The starting design was a 122-residue nanobody (VHH) modelled against an invasion associated locus B family protein from Acuticoccus. All structures and outcomes described here were computed, and none was tested experimentally.

Target sequence: MAMMAIATAAALPTAPASAQDDNAWVKICNTDPKANKQLCLITQELRTDSGQFLASVAIRETPGEARKSLLVSVPVGMLIQPGVQLQIDGSKAEQARYSICFPNACYAELAIDAGFVTRLKAGGKLQLTTVNQQAKPVRFDLTLIGFTSAYDGEGINPQELQQKQADLQRQLEDKAQKMRDRLVAEQRKAVEESSQ

Starting nanobody, numbered sequentially rather than by an antibody scheme: QVQLVESGGGLVQAGGSLRLSCAASGSISSNYNMGWYRQAPGKQRELVAVINSGGGTRYADSVEGRSTISSDNAKNTVYLQLSSLKPEDTAVYYCNAHDIRFAHYSETFGYWGQGTQVTVSS

The two are predicted to dock like this:
Amino acid sequence: MAMMAIATAAALPTAPASAQDDNAWVKICNTDPKANKQLCLITQELRTDSGQFLASVAIRETPGEARKSLLVSVPVGMLIQPGVQLQIDGSKAEQARYSICFPNACYAELAIDAGFVTRLKAGGKLQLTTVNQQAKPVRFDLTLIGFTSAYDGEGINPQELQQKQADLQRQLEDKAQKMRDRLVAEQRKAVEESSQ
Amino acid sequence: QVQLVESGGGLVQAGGSLRLSCAASGSISSNYNMGWYRQAPGKQRELVAVINSGGGTRYADSVEGRSTISSDNAKNTVYLQLSSLKPEDTAVYYCNAHDIRFAHYSETFGYWGQGTQVTVSS
């Protein structure tokens, strides 16, 4: 049996694959110390191919309460007055207003209700549109695939999220080190052979 | 677990300077900003300065021009240099680490140190 035909094809579906861990949405909950109530964020982020943070959306809620909000982060360098326009599948735009900028992103917020959440659950795409300093629109598209599952799920706490991110980072660093070690060994071997 | 320990606070005369340090234990991913907040008696905690993993910084208006935030990644430590101190700068200064996605909700979803007292006498 050819090694390539059986092992390669059969192995792909069984990895703890990005498809199972690639729900773009995650729900994170913690107890708000001042209110002594659960506060949950249901969030998705966009990153560049190199892993650099680019934009995010979070739905903020306390379970059982009607008042909710949507937090949007976008890159710095955008015009403040237009805010961020939000559209679900090309629907009527709603505006999130900027509140604060950090070195990596500016944050805008919109008050929402259960009706807005129902529209997110029924939608396929959430589009963020902001305006840069050249007065040009800048768009970020977020999938709503997986939103309902994440929103209705139990969520994880911040320690669980931080631990998973730290473990992933450690795994990626280990793989990069093994790759560098392999390449150095191959270079050393090639140099030794050429100096014969 | 991430733990943050502040040091460097104390009593200083107006016009003086202090350097606050925050040592982090445990792993802090590149998804986190680190920063300093302060809380004067009877007031809400407010941002002072924040630094991201790439060295980008932001300062509150009240301390801009009088403060510098920096990091030493080899020591897993963040510093806040305060100069031209005023009695209004008297507060407990807290180190914070927060996920960049939840910066708006850092009180609930961030890690906090126990704080270090800064007292500026006139």

The binder's CDR3 lay across the target's strands, reaching from Ile28 and Leu41 to Leu71 and Tyr107, with a helix bearing Pro158 and Leu161 alongside. CDR2 rested against target Phe102 and Pro103, while CDR1 formed hydrogen bonds to target Arg47, Asn104 and Gln162. This design served as the first lead.

With Y105T/F109M, the first trial, the binder was predicted to hold the target less firmly. In CDR3, Tyr105 had packed against target Leu41, Arg60 and Leu71 and hydrogen-bonded to Ser69 and Glu109, while binder Phe109 had covered target Ile28, Leu39 and Leu41. The mutant could not be placed reliably. Losing aromatic surface was a plausible cause, although neither mutation could be blamed individually.

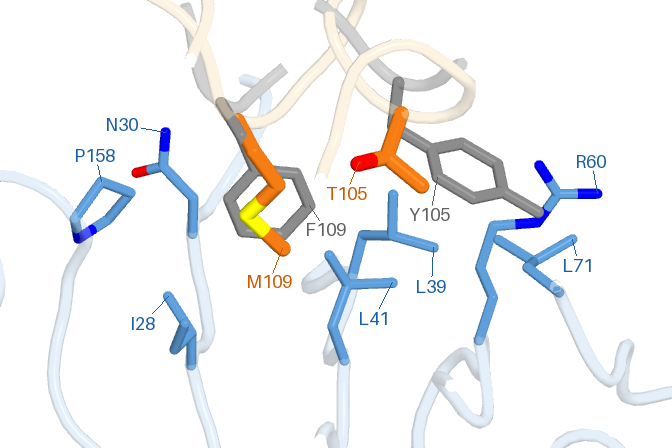
Y105T/F109M near target Ile28, Leu41, Arg60 and Leu71, with old side chains in gray, new ones in orange and target residues in blue. In every panel, a dashed line is a polar contact in that particular model; the text counts only contacts that most of the models share.

Predicted binding after I100A deteriorated relative to the current lead. This CDR3 residue kept its backbone hydrogen bond to target Tyr107, but alanine no longer reached target Phe53 and Asn104. The lost nonpolar packing probably accounted for the decline.

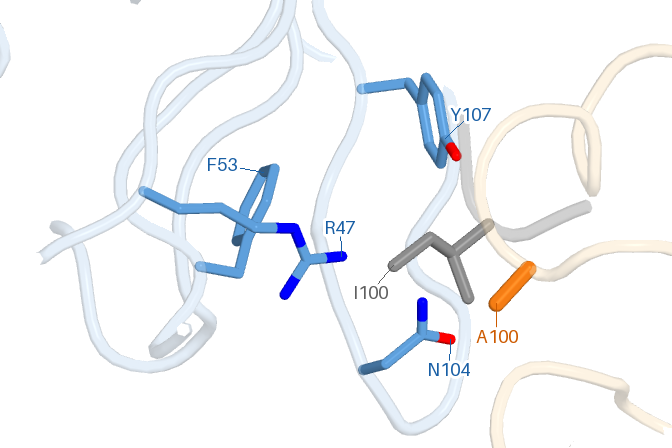
I100A with target Phe53, Asn104 and Tyr107.

Y105F left the modelled interaction essentially unchanged. Phenylalanine gave up the hydrogen bonds to target Ser69 and Glu109 but retained the packing on Leu41, Arg60 and Leu71, implying that the ring mattered more than its hydroxyl.

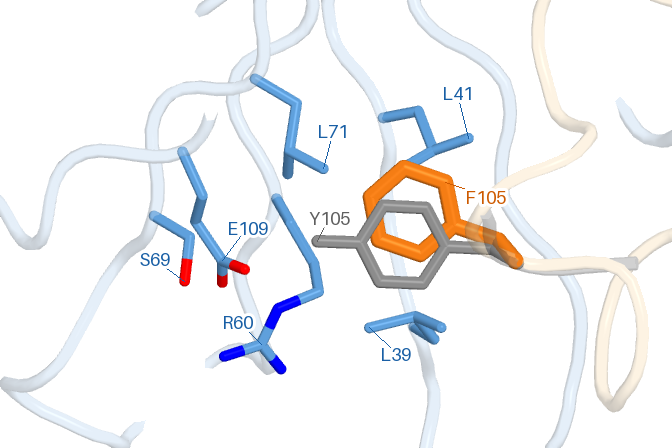
Y105F with target Leu41, Arg60, Ser69, Leu71 and Glu109.

With N33D/A103P, the binder was predicted to hold the target far less firmly. Asn33 in CDR1 had hydrogen-bonded to target Asn104, and Ala103 in CDR3 had fitted against target Phe102 and Tyr107. No dependable pose emerged. Either the new charge or proline's constraint on the backbone could have been responsible.

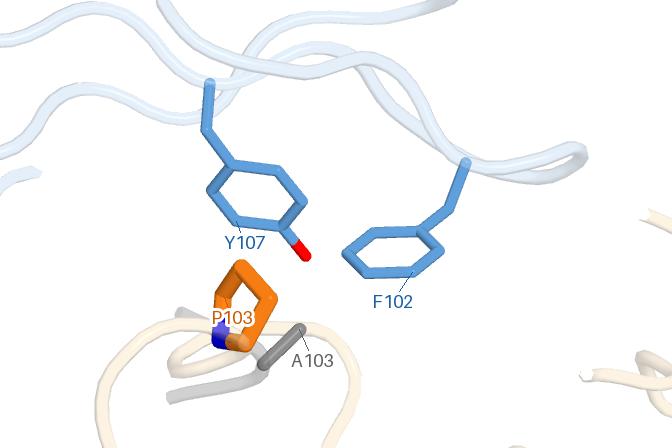
A103P with target Phe102 and Tyr107.

Computed binding after F109I deteriorated sharply, and the binding position again became uncertain. The binder's phenylalanine had spanned target Ile28, Cys29, Asn30, Leu39, Leu41 and Pro158. Since isoleucine is also hydrophobic, this broad patch appeared to require the size or flatness of a ring.

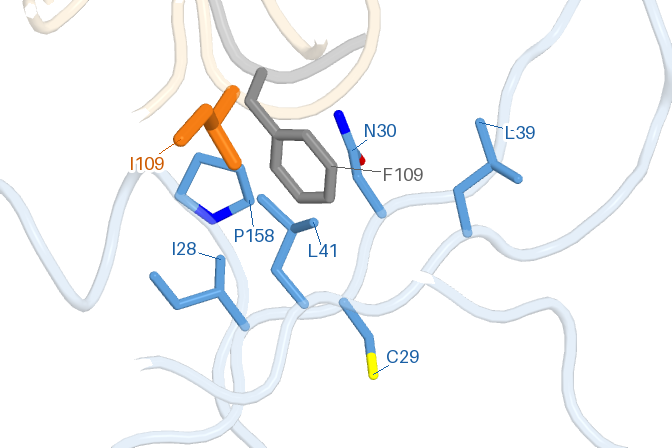
F109I with target Ile28, Leu39, Leu41 and Pro158.

H104S had little effect on the predicted interaction. The CDR3 histidine had packed on target Leu71 and hydrogen-bonded to Glu109, whereas serine only grazed target Ile100. Binder Asp99 gained a hydrogen bond to target Gln165. Either this compensated, or the histidine had contributed little.

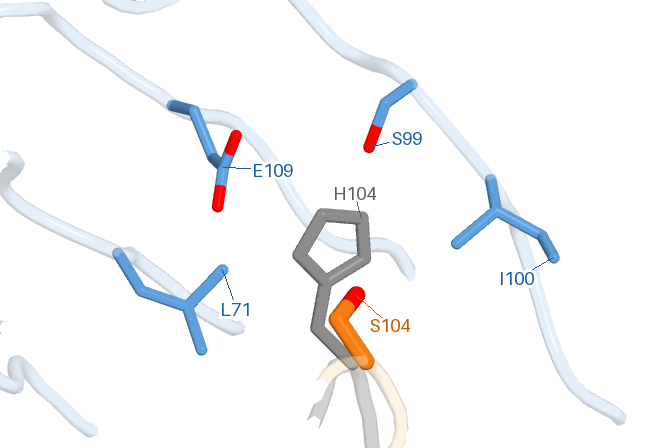
H104S with target Leu71, Ile100 and Glu109.

With R58K/Y105F, the binder was expected to hold the target about as firmly as the current lead did. Lysine in CDR2 kept arginine's packing on target Cys101 and Pro103, but lost the contact with Phe102 and the hydrogen bond to the Cys101 backbone. Binder Phe105 packed as it had before. These hydrogen bonds from positions 58 and 105 thus seemed dispensable.

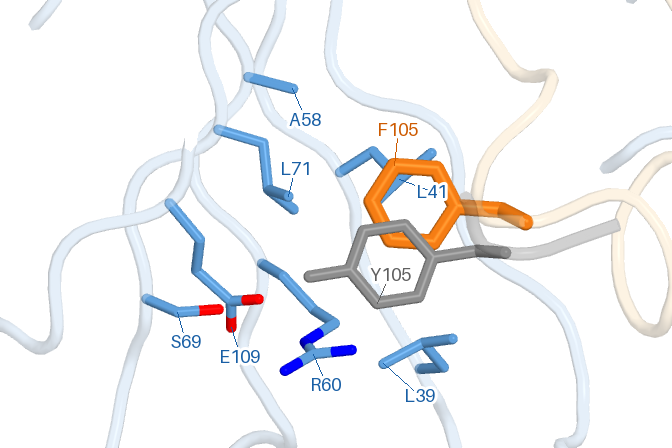
Y105F with target Leu41, Arg60, Leu71 and Glu109.

Predicted binding after N52T improved, and this variant became the current lead. The CDR2 asparagine had touched target Pro103, while threonine packed on both Pro103 and Asn104. Its compact, branched side chain may have fitted this loop more closely. Binder His104 also exchanged its hydrogen bond to target Glu109 for one to Ser99 and gained packing on Tyr107, so the benefit need not have been wholly local.

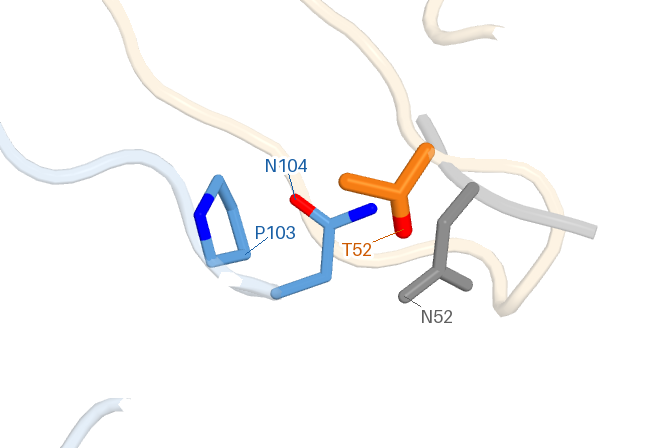
N52T with target Pro103 and Asn104.

S29N made no appreciable difference to the modelled interaction and was not retained. The CDR1 serine had only brushed target Gln165, and asparagine found no stable partner, as might be expected at the edge of an interface.

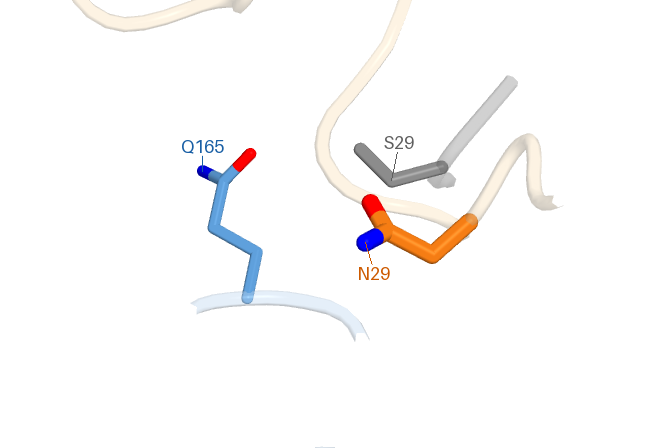
S29N with target Gln165.

With R58K/D99Y, the binder was predicted to hold the target more firmly, and both mutations entered the current lead. In CDR3, tyrosine replaced aspartate's hydrogen bond to target Gln165 with packing on Leu161 and Gln165 of the helix. Binder Lys58 stayed against target Phe102 and Pro103 but lost arginine's contacts with Ile100 and Cys101. The pose also shifted, allowing binder Asn31 to hydrogen-bond to the backbone of target Gly51 and Phe53. The earlier neutral variant containing R58K hinted that the added ring was the useful change, but D99Y was never tested alone.

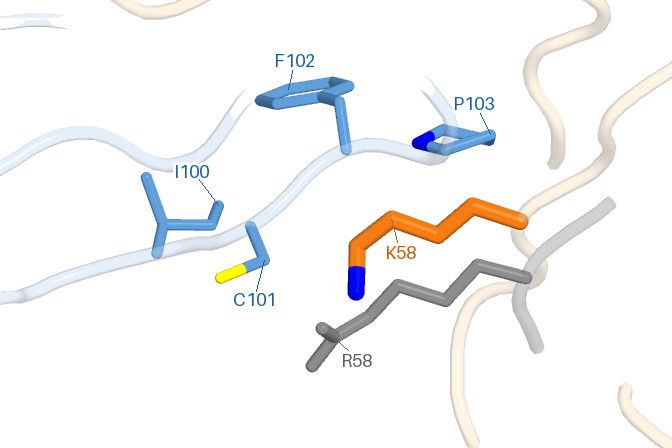
R58K with target Ile100, Cys101, Phe102 and Pro103.

Computed binding after H104P improved further, and the mutation was carried forward. In the current lead, the histidine had packed on target Tyr107 and hydrogen-bonded to Glu109. Proline gave up that bond and packed on both Leu71 and Tyr107. A small nonpolar ring probably suited this spot, and it may also have stiffened CDR3 in a favorable shape.

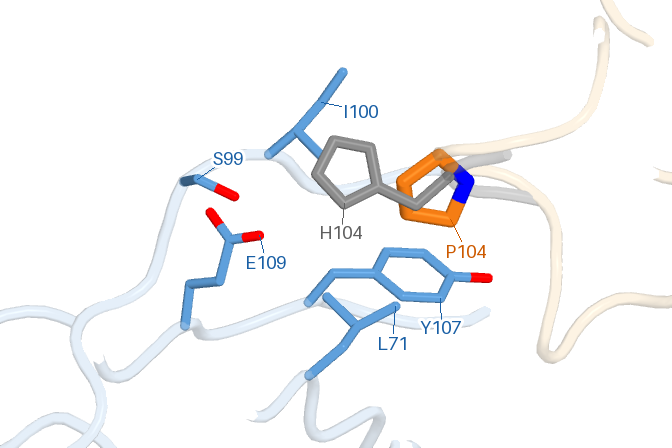
H104P with target Leu71, Tyr107 and Glu109.

Y105K greatly weakened the predicted interaction. Lysine formed a salt bridge with target Glu109 but abandoned the tyrosine's packing on Leu39, Leu41, Arg60 and Leu71. The binder's N-terminus also lost contact with target Gln159 and Gln162. In keeping with the tolerance of phenylalanine, the site appeared to need a ring, for which a charge pair was a poor substitute.

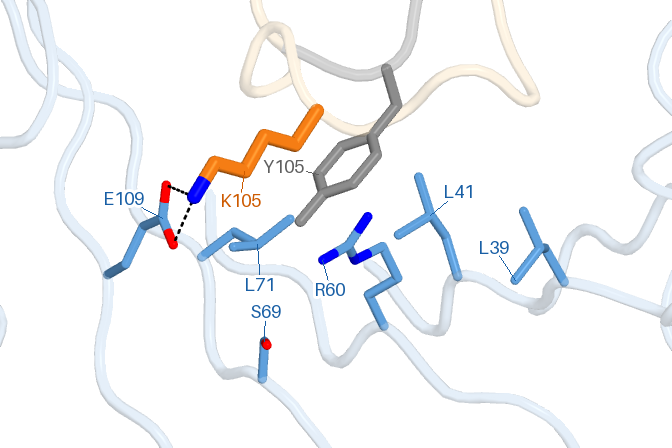
Y105K with target Leu39, Leu41, Arg60, Leu71 and Glu109.

With P104F, the binder was predicted to hold the target less firmly. Phenylalanine retained the packing on target Leu71 and Tyr107 and extended it to Ile100 and Glu109, so the contacts alone did not explain the decline. The result was consistent with proline helping through the shape of the loop.

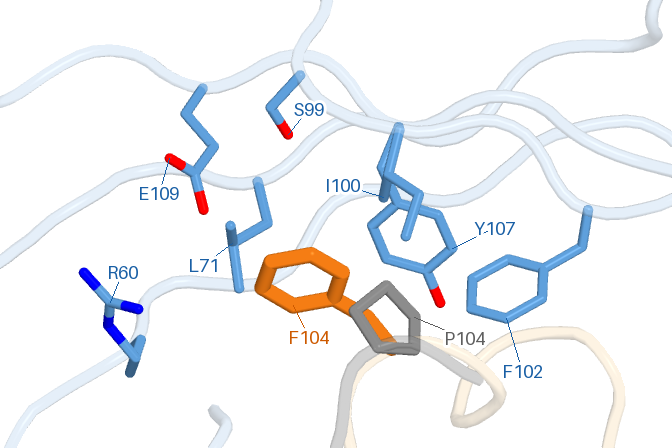
P104F with target Leu71, Ile100, Tyr107 and Glu109.

Modelled binding after I100Q deteriorated. Glutamine kept the backbone bond to target Tyr107 and added a hydrogen bond to Asn104, but lost the packing on Phe53. Binder Asn33 meanwhile lost its own bond to target Asn104. As with alanine, leaving the target's Phe53 uncovered seemed costly.

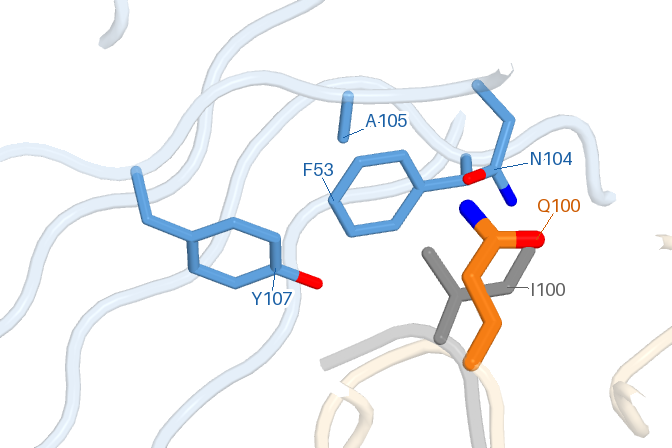
I100Q with target Phe53, Asn104 and Tyr107.

I100V left the predicted interaction much as it was, and the current lead kept its isoleucine. Valine preserved the packing on target Phe53 and Asn104 as well as the backbone bond to Tyr107. A branched hydrophobic side chain long enough to reach that phenylalanine was apparently sufficient.

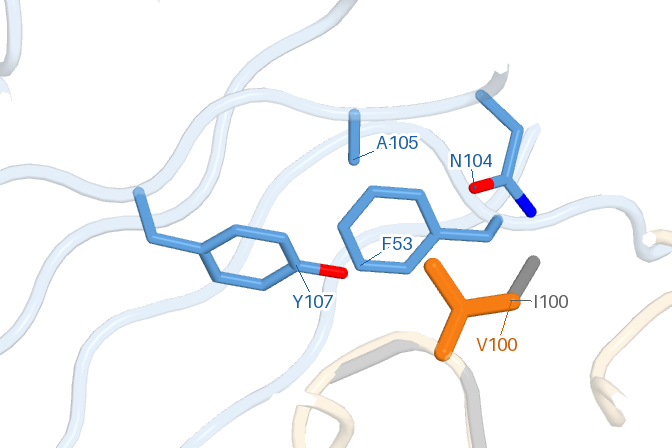
I100V with target Phe53, Asn104 and Tyr107.

With F102Y, the binder was expected to hold the target less firmly. This CDR3 phenylalanine had sat among target Ile28, Leu41, Thr43 and Leu161, whereas tyrosine kept only Ile28 and Leu41. Binder Tyr99 also lost its contact with target Leu161. The hydroxyl was probably hard to accommodate in this largely nonpolar site between strands and helix.

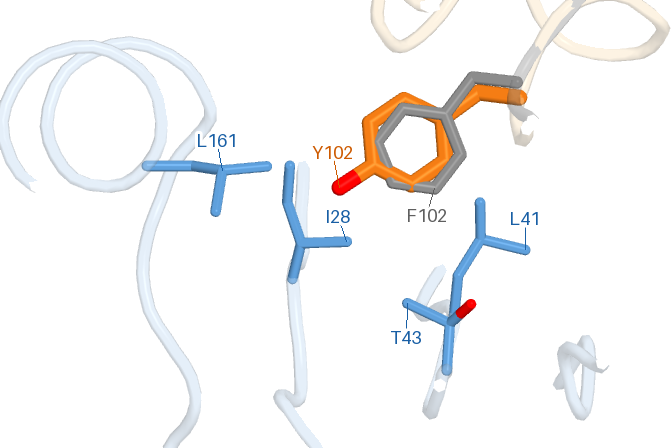
F102Y with target Ile28, Leu41, Thr43 and Leu161.

The best design overall carried N52T/R58K/D99Y/H104P. It was predicted to bind far better than the starting design, and its interface was modelled with confidence.

Final nanobody: QVQLVESGGGLVQAGGSLRLSCAASGSISSNYNMGWYRQAPGKQRELVAVITSGGGTKYADSVEGRSTISSDNAKNTVYLQLSSLKPEDTAVYYCNAHYIRFAPYSETFGYWGQGTQVTVSS

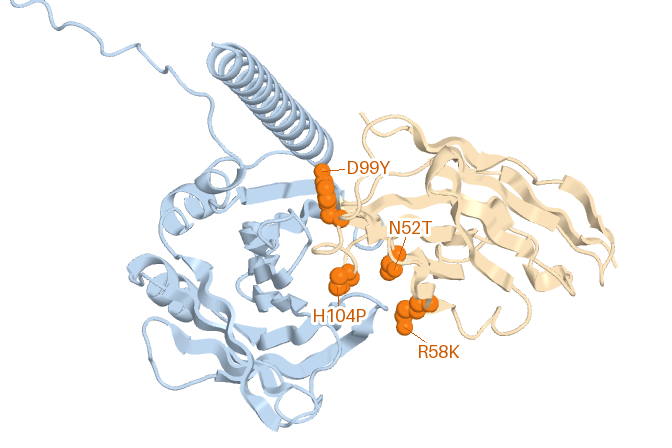
The final complex, with the target in pale blue, the binder in pale orange and side chains differing from the start as orange spheres.

Taken together, the predictions favored a binder whose CDR3 covered the target's strands with well-fitted nonpolar side chains. They called for phenylalanine at binder positions 102 and 109, over target Ile28 and Leu41, and for tyrosine or phenylalanine at 105, over target Leu41, Arg60 and Leu71. Binder position 100 suited isoleucine or valine against target Phe53, position 104 proline against target Leu71 and Tyr107, and position 52 threonine against the target's Pro103 loop. Tyrosine at binder position 99, facing the helix, was favored together with lysine at 58.

The predictions argued against removing the rings at binder positions 105 and 109, adding a hydroxyl at 102, placing a very small or polar residue at 100, and combining N33D with A103P. Several side-chain hydrogen bonds could be given up at little computed cost, whereas a new hydrogen bond or salt bridge did not make up for lost hydrophobic packing.